Researcher: The binder covers a mostly helical face of a four helix bundle protein from Bacteroidota, where charged side chains lie among aromatic and aliphatic ones.

The target sequence is: MEFESKYHFSFENLIVYQKAITFGEDINKLVETFPKKEMFRLTSQFSRAADSIAANISEGSASTDANFNRYLKMAWDSSHECVTWNTKAFLRAYISKEEFESNRAMLTEIGKMISSLRRKLNVKK

The starting minibinder, 63 residues with two helices, is: FDPAAVQRVLDMLDDLEEYMEELQAENAGLSEGEFVEADERQEPEIMRLFGEANRLLERLLAQ

Predicted starting complex, target first:
């Protein structure tokens, strides 16, 4: 991915943020293949939840440690929501088993990274 | 997968999807602080429902 800007926010250095952005983009592209009947249903819910992971990480990173921990909880919840919508997409046969497993792997990694960061924030102070 | 079991799970997920849409509509236009407070109020029930859904999905997928 070639992205370069002379303006840079501190949260962009977080590995979990980078993964969350990639996942959100992957899901936004993936849901484009879903039936039109899903446009304001599963397509909307999955893409919203996927984008919320990165959005909450970035919003919280500009806050106090206590507020960051709260935003990370929201990001964690969003990632688990994605697990559910990913499974629904698979049960509906909108995505392949390979796509389903790939998304689950990424969500697992993101969830572990969020949990690790939250534990570090709780130990601080 | 048992088709009837899959359909029961899908029906539940459809209901959950609708519930999430209703919450999002209720939260529309909230300031950042108001949204965080609303999320904290809503989160226990949301996570309970997603937890229940995930347990059912895990049982289905283990078949």

Modeller: All the structures and binding outcomes we discuss are computed, and none is measured.

Researcher: Take Leu13Ala, in the binder's first helix. The leucine rests against target Lys88.

Modeller: Computed binding goes up, and this variant becomes the incumbent, the design that receives further edits. Alanine still touches that lysine, and binder Val6 and Leu10 gain contacts with target Leu91 and Lys88, respectively. Less bulk may let the helix settle closer.

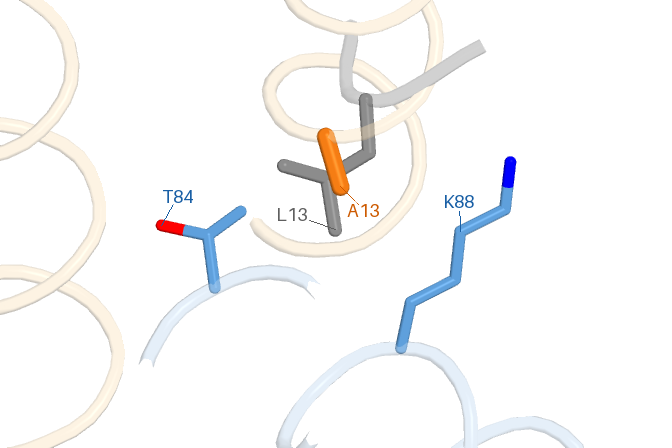
Leu13Ala beside target Thr84 and Lys88, with the old side chain gray, the new one orange and target residues blue. Only one of the repeated predictions is pictured each time, with dashes for its possible hydrogen bonds; the description keeps to bonds found in a majority of the models.

Researcher: What about Met20Leu? The methionine grazes target Gln45, Arg48, Glu81 and Trp85.

Modeller: It scores below the incumbent. The binder shifts, leaving leucine just brushing target Asp77 and His80, and binder Asp14 loses its salt bridge to target Arg92. Branched leucine may fit less easily than flexible methionine.

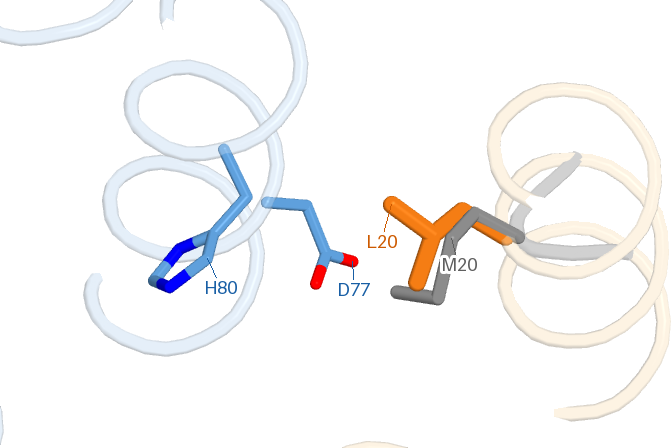
Met20Leu near target Asp77 and His80, with the old binder overlaid on the new pose.

Researcher: Val9Lys changes a valine lying against target Leu91.

Modeller: That is computed to be unfavorable. Lysine hardly reaches the leucine, the binder moves, and its Val6 also loses that partner. A charged side chain probably suits this nonpolar patch poorly.

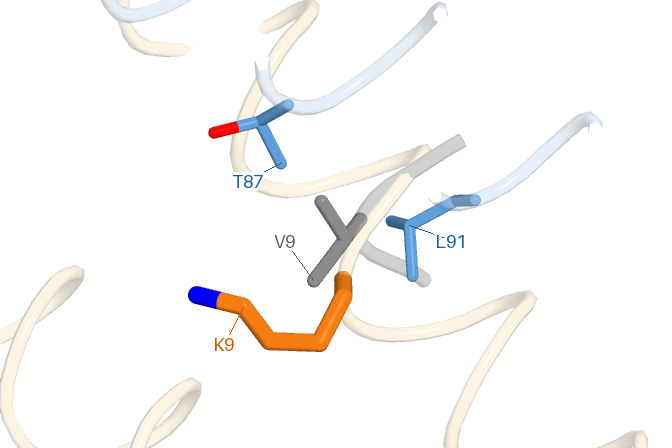
Val9Lys with target Thr87 and Leu91.

Researcher: In the second helix, Leu57Gly replaces a side chain touching target Thr87.

Modeller: Computed binding goes down sharply, and the binder can no longer be placed reliably. This incumbent may depend on the leucine for packing or helix support, but there are no trustworthy contacts to inspect.

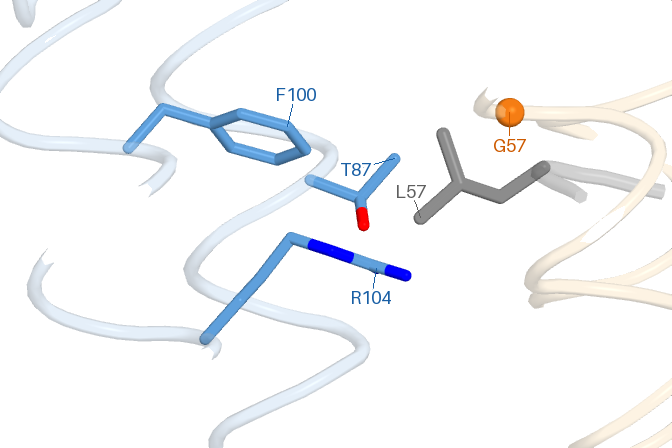
Leu57Gly with target Thr87, Phe100 and Arg104.

Researcher: And Phe50Leu? The ring lies across target Glu81, Thr84 and Trp85.

Modeller: The variant scores below the incumbent. Leucine meets target His80 and Glu81 but misses Thr84 and Trp85, suggesting that the broad ring spans this surface better.

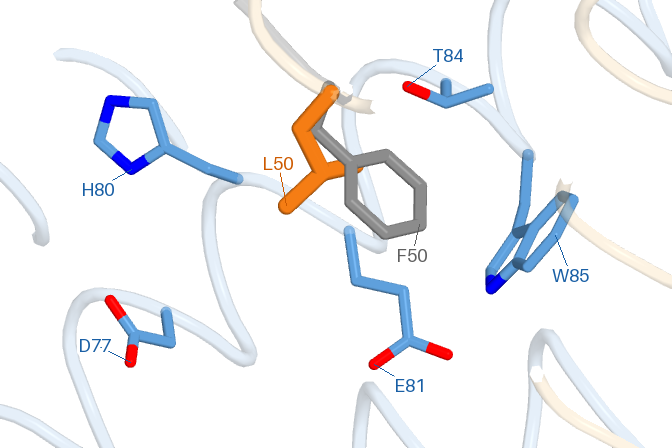
Phe50Leu with target His80, Glu81, Thr84 and Trp85.

Researcher: Consider Val9Glu, Glu17Met and Phe50Asp together. The valine and phenylalanine have the partners just described. Binder Glu17 forms a salt bridge with target Lys88, touches Arg41 and Trp85, hydrogen bonds to the Leu42 backbone and sits near the like-charged Glu38.

Modeller: Computed binding goes down. In a shifted pose, binder Glu9 touches target Leu91, Met17 meets target Glu81, Thr84 and Trp85, and Asp50 hydrogen bonds to target His80. Losing the ring and the salt bridge could both matter, but the effects cannot be separated.

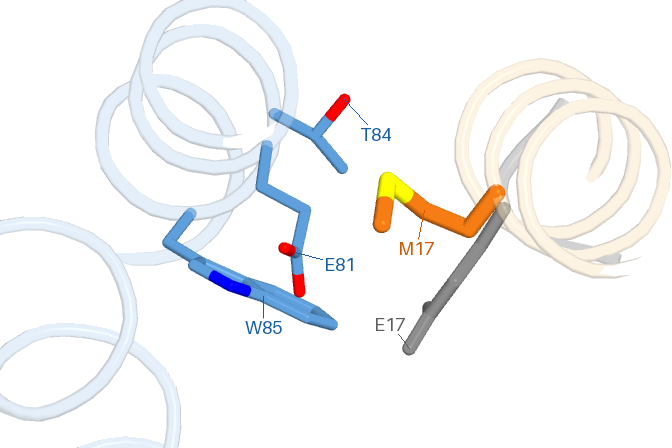
Glu17Met near target Glu81, Thr84 and Trp85, with the old binder overlaid on the new pose.

Researcher: How does Leu57Ala fare, at the leucine contacting target Thr87?

Modeller: It scores far below the incumbent, again with no dependable placement. Alanine favors helices, so glycine's flexibility alone is unlikely to explain the earlier drop. Leucine's bulk seems to matter in this background.

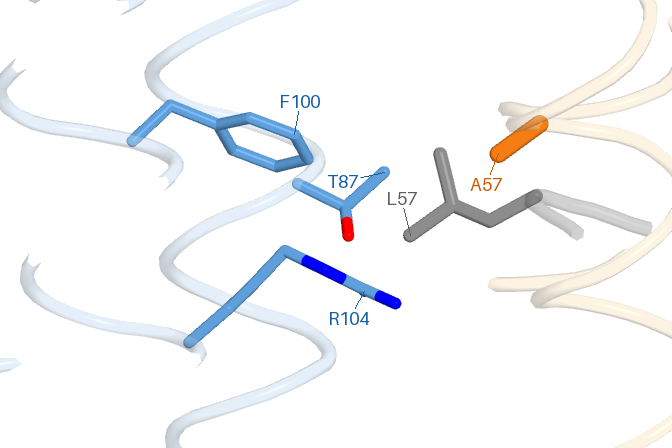
Leu57Ala with target Thr87, Phe100 and Arg104.

Researcher: Asp39Tyr changes a second-helix aspartate that only skims target Met74.

Modeller: Computed binding goes up greatly, and the edit joins Leu13Ala in the incumbent. Tyrosine lies against target Met74 and Asp77 and hydrogen bonds to the latter. It plausibly suits this mixed surface by covering the methionine while offering the acid a donor instead of another negative charge.

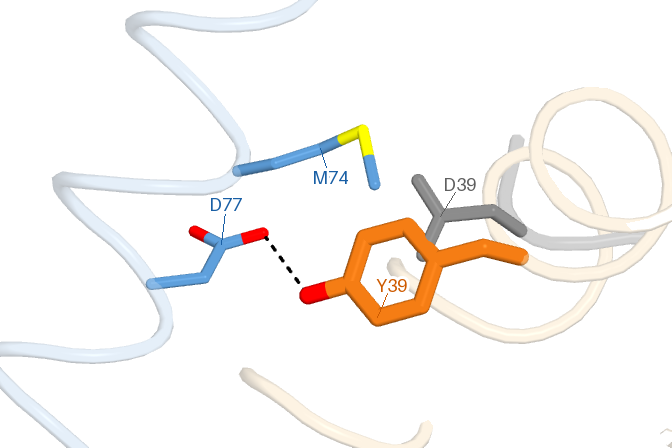
Asp39Tyr with target Met74 and Asp77.

Researcher: What of Ile46Arg, where isoleucine has no lasting contact with the target?

Modeller: It scores about level, so the incumbent stays. Arginine forms salt bridges with target Asp77 and Glu81, but binder Val36 and Tyr39 lose packing contacts. The gains and losses may cancel.

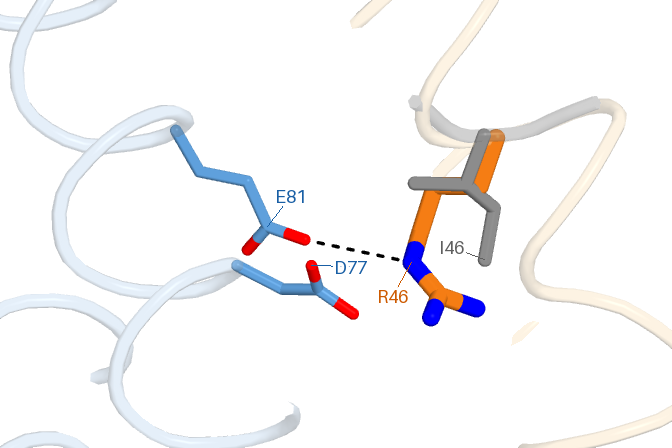
Ile46Arg with target Asp77 and Glu81.

Researcher: Val6Tyr, Asp14Tyr and Gln24Tyr come together. On the target, the valine touches Leu91, the aspartate pairs with Lys88 and Arg92, and the glutamine hydrogen bonds to Gln45 and rests against Arg48.

Modeller: The combination is computed to be strongly unfavorable. The tyrosines meet target Leu91, Arg41 and Arg48, respectively, but the aspartate's salt bridges vanish, and binder Val9 and Leu10 lose target Leu91. Those losses probably outweigh the new contacts, though no single edit can be blamed.

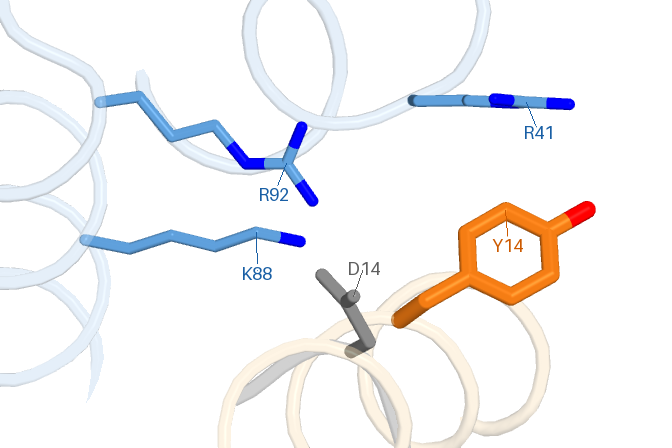
Asp14Tyr with target Arg41, Lys88 and Arg92.

Researcher: Glu32Lys reverses a charge. The glutamate hydrogen bonds to target Tyr71 and lies near target Glu59.

Modeller: Computed binding is about unchanged, and the edit is not kept. Lysine makes a salt bridge to target Glu59 but gives up the hydrogen bond, perhaps an even trade.

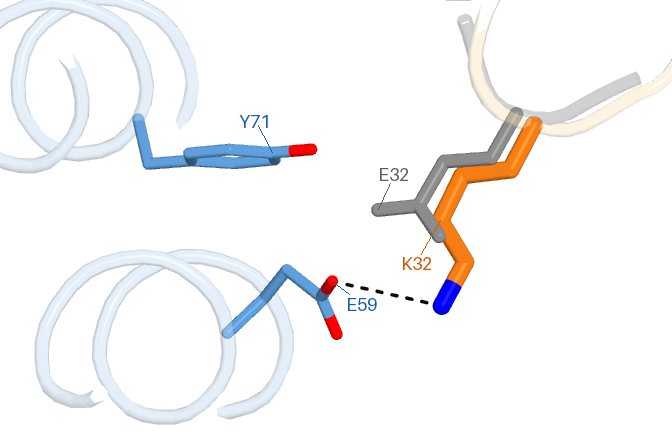
Glu32Lys with target Glu59 and Tyr71.

Researcher: Phe50Met replaces the ring over target Glu81, Thr84 and Trp85.

Modeller: That scores below the incumbent. Like leucine, methionine contacts target His80 and Glu81 and loses Thr84 and Trp85. Hydrophobicity alone appears insufficient here.

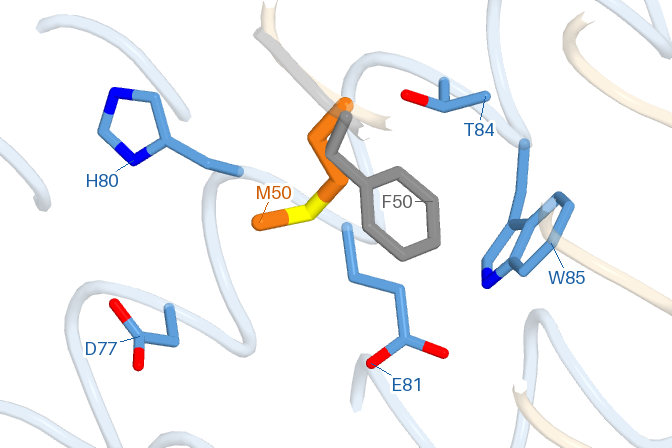
Phe50Met with target His80, Glu81, Thr84 and Trp85.

Researcher: How about Phe1Leu, Glu32Arg and Glu43Arg? Binder Phe1, in a loop, touches target Phe90 and Leu91. Binder Glu32 still bonds to target Tyr71, while Glu43, in the second helix, pairs with target Lys73 and lies against target Asp77.

Modeller: The variant scores roughly even with the incumbent, which stays. Binder Arg32 hydrogen bonds to target Asn56 and pairs with Glu59. Binder Arg43 pairs with target Asp77 but sits by the positive Lys73. The new leucine scarcely reaches target Leu91, so lost packing may offset any electrostatic gain.

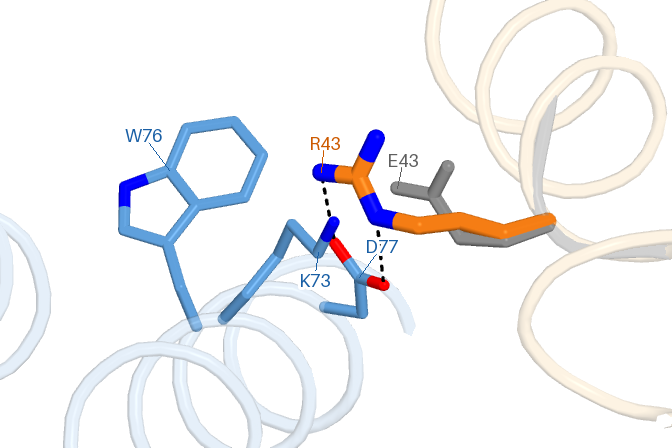
Glu43Arg with target Lys73, Trp76 and Asp77.

Researcher: And Glu32Arg and Glu43Arg with Leu57Gly? The glutamates start with those same partners, and the leucine touches target Thr87.

Modeller: Computed binding goes up, and all three edits enter the incumbent. The arginines make the contacts just described, while glycine has no stable partner. Binder Asn54 gains hydrogen bonds to the backbone of target His80 and Thr84 and touches Val83. The helix may seat differently, but the contacts don't explain why glycine is tolerated now, after its large drop alone. Binder Tyr39 has also arrived since then, so background probably matters, and no one edit earns the credit.

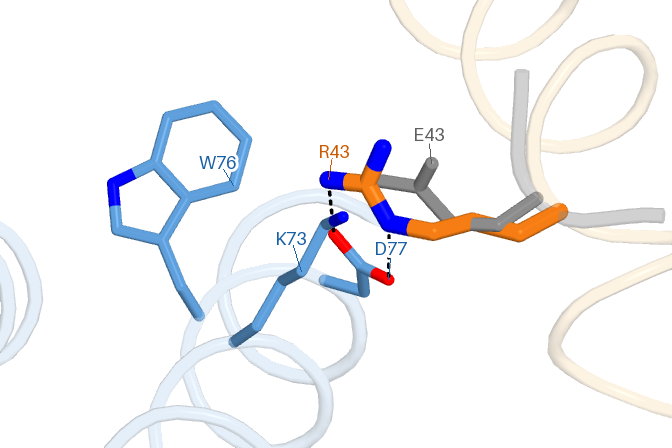
Glu43Arg beside target Lys73, Trp76 and Asp77.

Researcher: Leu61Gln alters a leucine near the binder's end that leans on target Phe100.

Modeller: It is computed to be about neutral and is not carried forward. Glutamine keeps that contact, so the position may not strictly need a hydrophobic side chain.

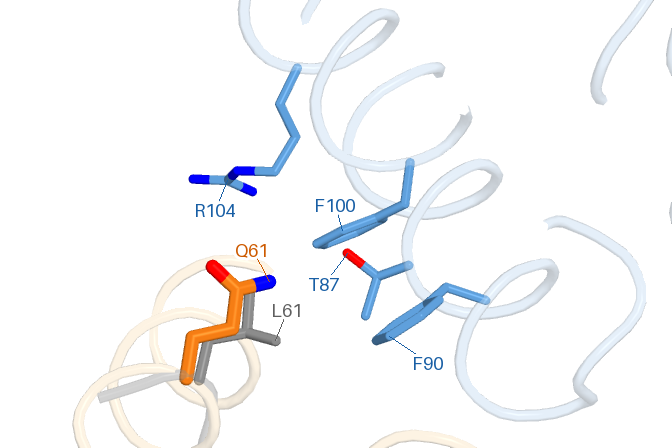
Leu61Gln with target Thr87, Phe90, Phe100 and Arg104.

Researcher: Take Ala13Trp, Met47Tyr and Glu58Tyr. On the target, the alanine touches Lys88, the methionine lies against Trp76 and Asp77, and the glutamate forms a salt bridge with Arg104.

Modeller: Together they score below the incumbent. Tryptophan reaches target Thr84, Thr87, Lys88 and Leu91, but binder Val6 and Val9 lose that leucine, and the tyrosines only brush target Asp77 and Arg104. Crowding, reduced packing and the missing salt bridge could each contribute.

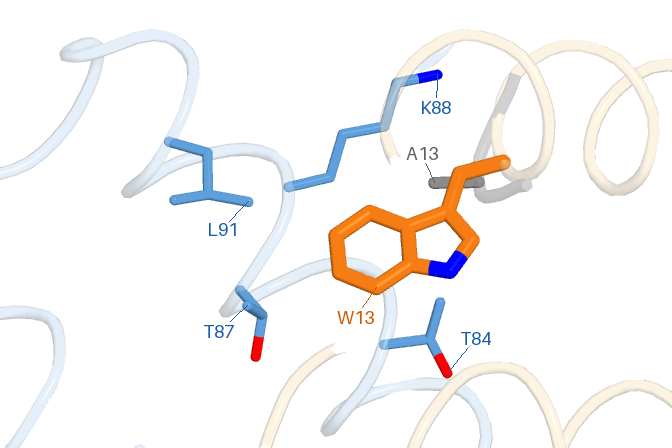
Ala13Trp with target Thr84, Thr87, Lys88 and Leu91.

Researcher: Which design is best overall?

Modeller: The one carrying Leu13Ala, Glu32Arg, Asp39Tyr, Glu43Arg and Leu57Gly. It scores far above the start, with a confidently predicted interface.

Its sequence is: FDPAAVQRVLDMADDLEEYMEELQAENAGLSRGEFVEAYERQRPEIMRLFGEANRLGERLLAQ

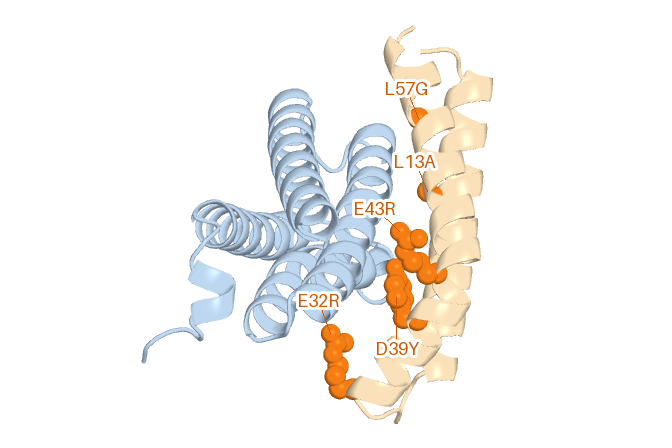
The whole final complex, with the target pale blue, the binder pale orange and side chains that differ from the start as orange spheres.

Researcher: What does this target want from a binder?

Modeller: On the binder's first helix, the predictions favor a small residue at 13, nonpolar side chains at 6, 9 and 10 around target Leu91, and acids at 14 and 17 facing target Lys88, Arg92 and Arg41, though the evidence for those acids comes from combined edits.

On the second helix, they favor tyrosine at 39 against target Met74 and Asp77, and phenylalanine at 50 across target Glu81, Thr84 and Trp85. Arginines at 32 and 43, paired with target Glu59 and Asp77, are favored as a set with glycine at 57, but an added salt bridge alone need not raise computed binding.

They disfavor lysine at binder position 9, leucine at 20, nonaromatic replacements at 50, shrinking 57 without the accompanying edits, and groups of bulky aromatics that displace existing salt bridges and packing.